The starting design is a 68-residue minibinder that lays one β-strand and one helix against Toll-like receptor 4 from Bursaphelenchus xylophilus. All structures and binding effects described here are predicted by computation, and none has been measured in a laboratory.

Target sequence: LITSIASSPRAQDVRTLIFHCSEPLGHVLATPASPIEELTLSNCGISSITIGKSHTGTALKHLDLSKNNLTTVPYFGYLPELTELDLADNSIRSIREGSFTFNEKLETIDLSRNNIKRIELNAFERPLKKITLDENLKVVCDKDWPLFLRYATKNNVEWSLPGSNDVQCDSE

Starting binder sequence: MEIELYINPNASKEKVDEIMEYISKFTKKNGVRTITLIVDKESDGKIVLKEGEKELELSVEEFKKLLE

The binder's second strand runs alongside the target's strand from Thr16 to Cys21, with backbone hydrogen bonds from binder residues Arg33, Ile35, Leu37 and Val39. The binder's first helix rests Val16 and Met20 on the target's Ile5, then passes the target loop from Arg10 to Asp13. Salt bridges join binder Glu21 to target Arg10 and binder Lys41 to target Glu23. Each mutant is built on the best design so far, the incumbent, and compared with it.

The first mutant is I7F/V32Q. Binder Ile7, in the first strand, grazes the target's Ile5, while Val32 sits in a loop without a steady contact. The pair is expected to reduce affinity. Phe7 finds no lasting partner, Gln32 only brushes the target's Asp13, and binder Ile35 loses its contact with target Leu17. The strand may be less well seated, though either mutation could be responsible.

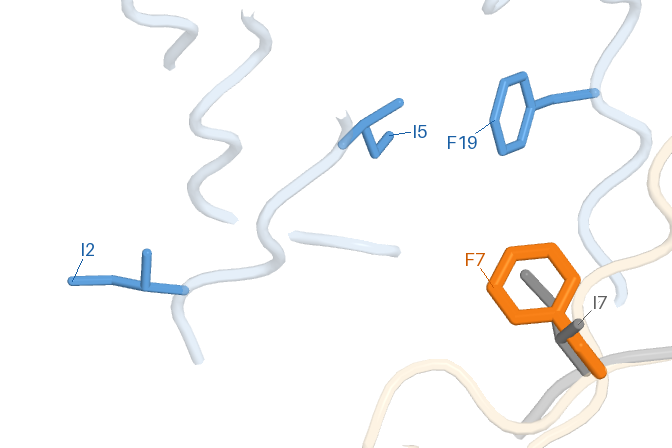
I7F beside target Ile2, Ile5 and Phe19, with the old side chain in gray, the new one in orange and target residues in blue. The close-ups each come from a single predicted structure, whose polar contacts are dashed; some don't hold up in repeat predictions, and the text doesn't count them.

N8S changes a binder loop residue that has no steady hold on the target. Predicted binding is improved, and this mutant becomes the incumbent. Ser8 just reaches the target's Leu1. Elsewhere, binder Asp40 settles against target Ser22, while binder Glu21 leaves target Arg10 and binder Val39 gives up a backbone hydrogen bond to Ser22. These mixed shifts offer no clear explanation for the gain.

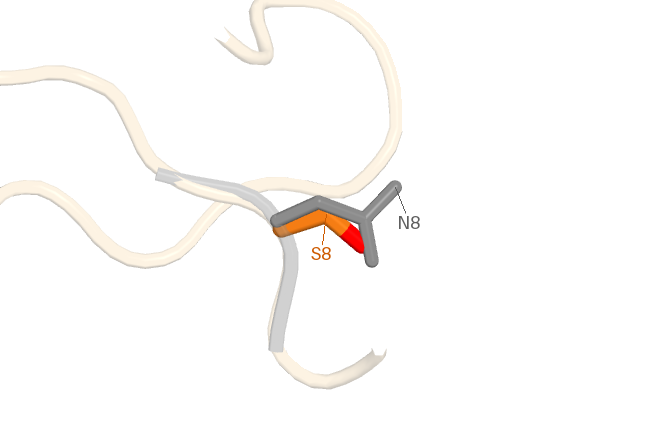
N8S, with no target residue close enough to be drawn.

E42K reverses the charge of another binder loop residue lacking a stable contact. The mutation is predicted to be harmless, with no real gain, so the incumbent stays. Lys42 does not engage the target either, which probably explains why its charge matters so little.

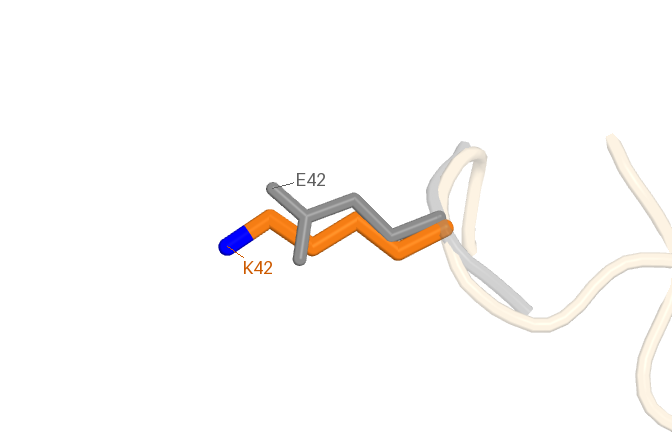
E42K, with no target residue near enough to show.

T27S removes a methyl group from Thr27, which leans from the binder's helix onto the target's Val14. The modelled interaction gets weaker. Ser27 only skims Val14 and the neighbouring Asp13. Serine keeps the hydroxyl, so the likely loss is the small nonpolar contact between threonine's methyl and the valine.

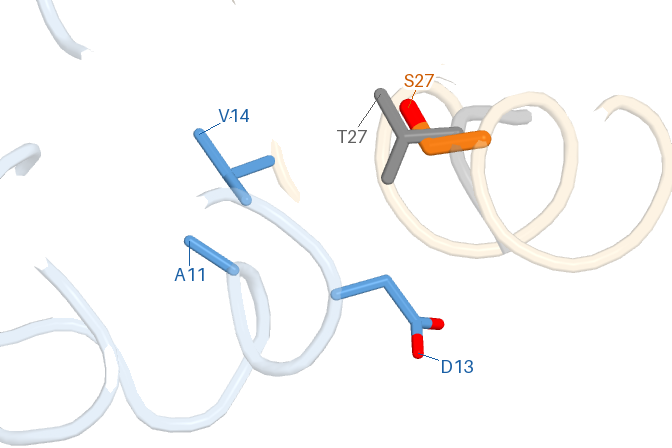
T27S with target Ala11, Asp13 and Val14.

I38F/D40S alters the binder's second strand, where Ile38 lies against the target's His20 and Asp40 touches its Ser22, close to the like-charged Glu23. This combination is expected to hurt. Phe38 still meets His20, but Ser40 makes only glancing contact with Ser22 and Glu23, and binder Val39 loses target Cys21. Any relief of charge repulsion apparently fails to make up for the altered fit.

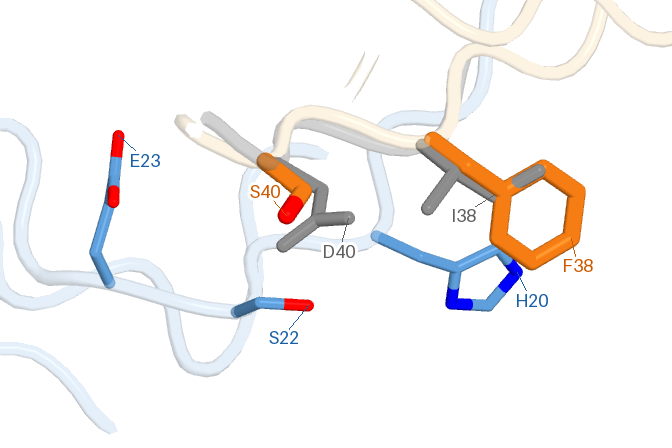
I38F/D40S with target His20, Ser22 and Glu23.

In D40S/K41E, the same replacement of Asp40, the partner of target Ser22, accompanies a charge reversal at binder Lys41, a loop residue resting on target Glu23. Predicted binding is sharply reduced. Ser40 hardly reaches Ser22, and Glu41 stays against Glu23, putting acid beside acid. Repulsion is a plausible cause, although the serine's share is not isolated.

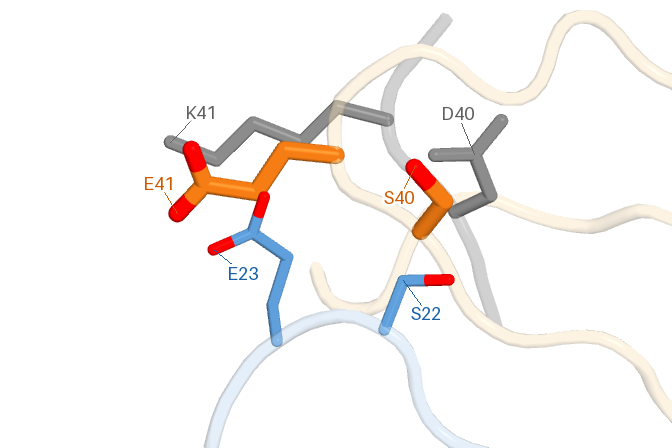
D40S/K41E with target Ser22 and Glu23.

K41Y on its own exchanges the lysine beside the target's Glu23 for an uncharged aromatic residue. It is predicted to be very harmful. The complex can no longer be modelled reliably, so no new contacts can be assigned. Tyrosine and glutamate both remove a positive charge here, which suggests that lysine's attraction to Glu23 helps anchor this end of the binder.

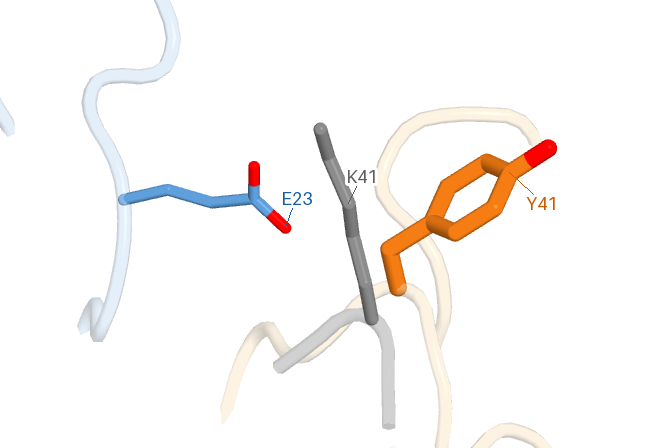
K41Y with target Glu23.

E21S shortens a residue in the binder's helix that met the target's Arg10 in the starting design but has no steady contact in the incumbent. The mutation is expected to reduce affinity. Ser21 has no stable partner either, so contacts do not account for the result. Glutamate may offer longer-range attraction to Arg10, or simply support the helix better than serine.

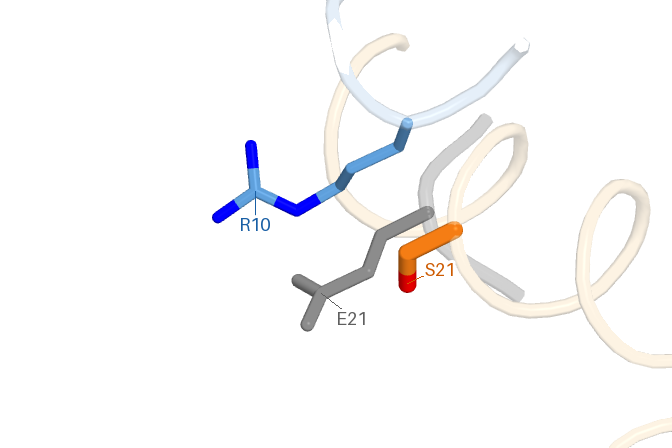
E21S with target Arg10.

T27S/T36V changes binder Thr27, the contact for target Val14, together with Thr36, a strand residue that lightly touches target Ile18 and His20. The modelled interaction gets much weaker. Ser27 again has little hold on Val14, while Val36 presses against His20. T27S alone costs less on this same incumbent, so T36V probably adds to the damage. Valine has threonine's shape without its hydroxyl, hinting that polarity is useful here.

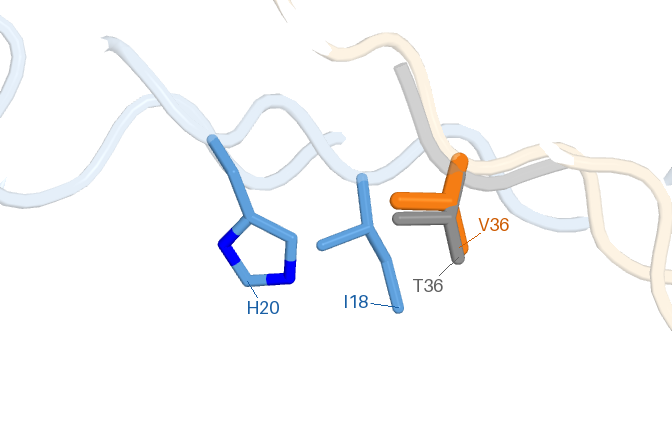
T36V with target Ile18 and His20.

T27R/I35R places arginines at two binder positions that touch the target's Val14. Ile35 also contacts target Leu17 and forms backbone hydrogen bonds with Thr16 and Ile18. The pair is expected to hurt badly. No trustworthy binding arrangement emerges. Long, charged side chains are presumably hard to accommodate against this nonpolar patch, but the effects of the two cannot be separated.

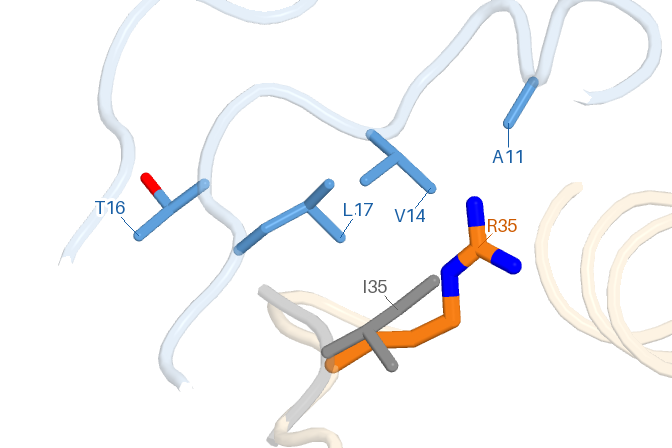
I35R, with the mutant laid onto the earlier design's pose, beside target Ala11, Val14, Thr16 and Leu17.

I35L/V39L changes two hydrophobic residues of the binder's pairing strand. Ile35 covers the target's Val14 and Leu17, and Val39 covers its Leu1, Phe19 and Cys21. The mutant is expected to enhance affinity and takes over as the incumbent. Leu35 preserves the isoleucine's contacts. Leu39 keeps the valine's, extends to target Leu25 and adds a backbone hydrogen bond to Ser22. Fuller coverage of this hydrophobic cluster is a reasonable explanation, though neither leucine is tested alone.

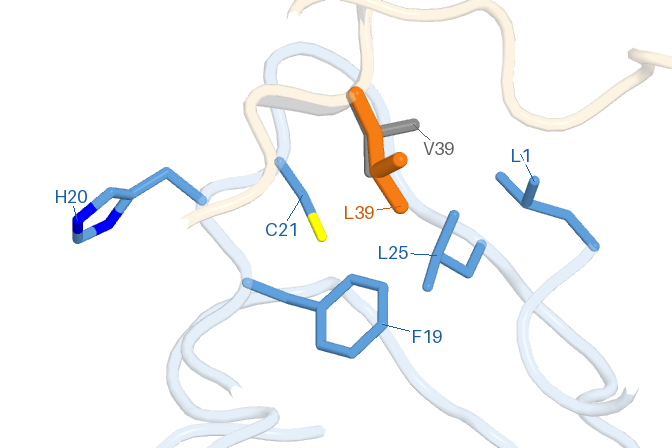
V39L with target Leu1, Phe19, His20, Cys21 and Leu25.

T27S is now made on the new incumbent, where binder Thr27 still rests on target Val14. Predicted binding is reduced. Ser27 makes only faint contact with Asp13 and Val14, and the adjacent binder Lys28 loses Asp13. The methyl group seems to matter with the leucines in place too.

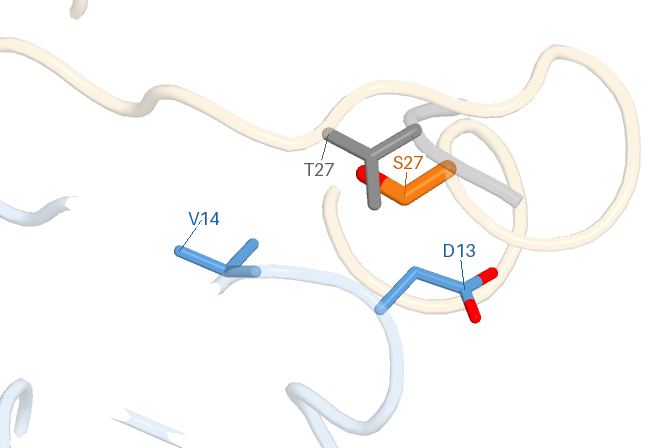
T27S with target Asp13 and Val14.

K13E/L35P reverses the charge of Lys13, a binder helix residue that brushes the target's Ser4, and replaces Leu35, which contacts target Val14 and Leu17 and pairs with Thr16 and Ile18. Together they are predicted to be severely harmful. The binder adopts a different pose, with Glu13 forming a salt bridge to target Arg10 and Pro35 against target Asp13. Proline lacks the backbone NH needed for this strand pairing, making it the likelier cause, although it is not tried separately.

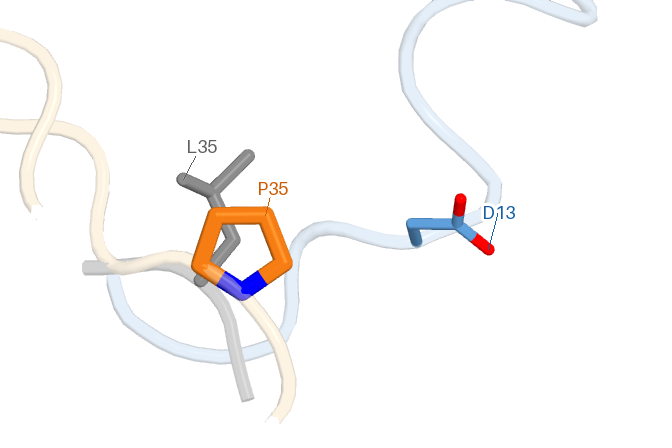
L35P with target Asp13, the old binder laid onto the new pose.

S24G/L37A trims two binder side chains. Ser24, in the helix, touches the target's Arg10 and hydrogen-bonds to its backbone. Leu37, in the strand, contacts target Ile5 and Phe19. The modelled interaction gets stronger, and this mutant becomes the incumbent. Gly24 only grazes Arg10 and Ala11. Ala37 gives up Ile5 but keeps Phe19 and the backbone bonds to Ile18 and His20, while binder Met20 gains a contact with target Ser8. Smaller residues may let the helix settle more comfortably, but the credit belongs to the pair.

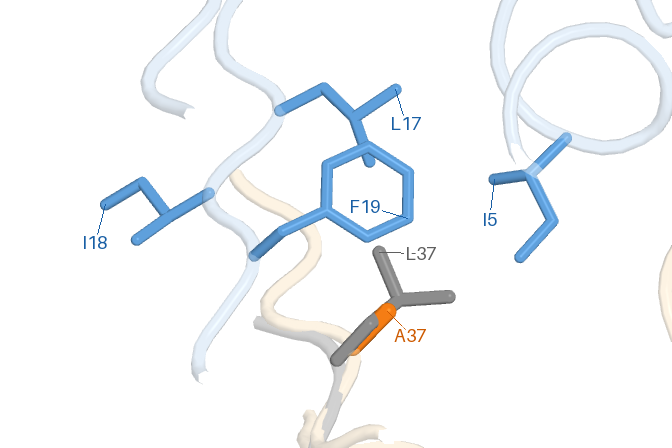
L37A with target Ile5, Leu17, Ile18 and Phe19.

D40F puts an aromatic ring in place of binder Asp40, which touches target Ser22 and sits near the like-charged Glu23. It is expected to reduce affinity. Phe40 makes only marginal contact with either residue, although binder Leu39 recovers a backbone hydrogen bond to Ser22. Aspartate's fit against Ser22 may be worth more than its charge costs.

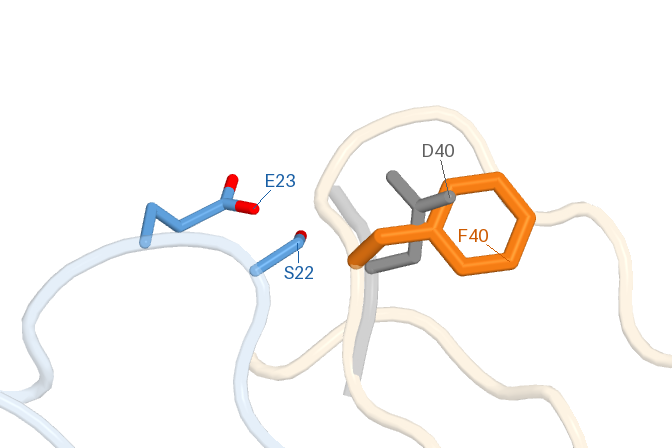
D40F with target Ser22 and Glu23.

T27S/D40S replaces the binder residues that meet the target's Val14 and Ser22. The combination is predicted to be harmful. Both serines touch their partners only lightly, and binder Arg33 loses its packing against target Arg15. T27S alone is unfavorable on earlier incumbents, so the contribution of D40S remains uncertain.

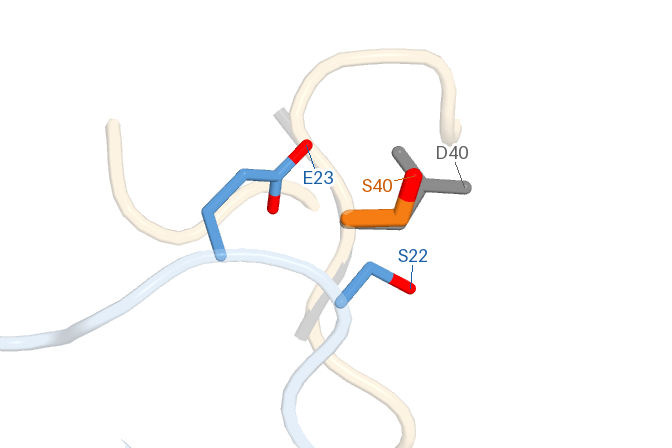
D40S with target Ser22 and Glu23.

The best design overall carries N8S/S24G/I35L/L37A/V39L. Its predicted binding is greatly improved over the start, and its interface is modelled with confidence.

Final binder sequence: MEIELYISPNASKEKVDEIMEYIGKFTKKNGVRTLTAILDKESDGKIVLKEGEKELELSVEEFKKLLE

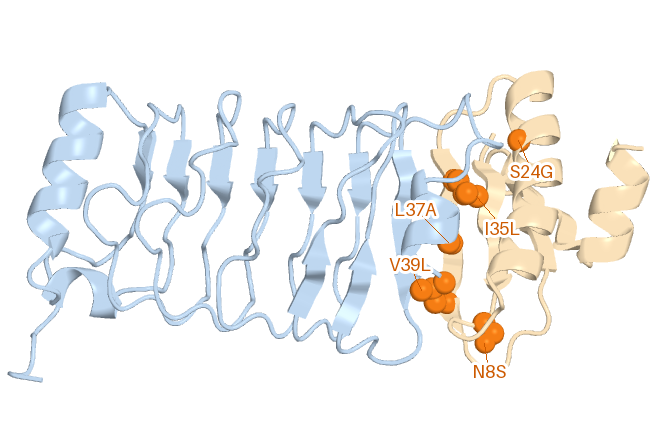
The whole final complex, with the target in pale blue, the binder in pale orange and side chains that differ from the start as orange spheres.

For this target, the predictions favor a binder strand whose backbone pairs with target residues Arg15 to Ser22 through binder positions 33, 35, 37 and 39. Leucine suits position 35, against target Val14 and Leu17, and position 39, against target Leu1, Phe19, Cys21 and Leu25. Between them, a small Ala37 is favored in combination with Gly24. On the binder's helix, Val16 and Met20 supply nonpolar contact with the target's N-terminal region, Thr27 offers a methyl group to target Val14, and Glu21 is preferred to serine near target Arg10.

The predictions also favor keeping binder Thr36 beside target Ile18 and His20, Asp40 beside target Ser22, and a positive Lys41 beside target Glu23, while binder position 8 does better with serine for unclear reasons. They argue against serine at binder position 27, phenylalanine at 40, and tyrosine or an acid at 41. On the evidence of combined mutations, proline in the pairing strand and arginines against the target's Val14 are also best avoided.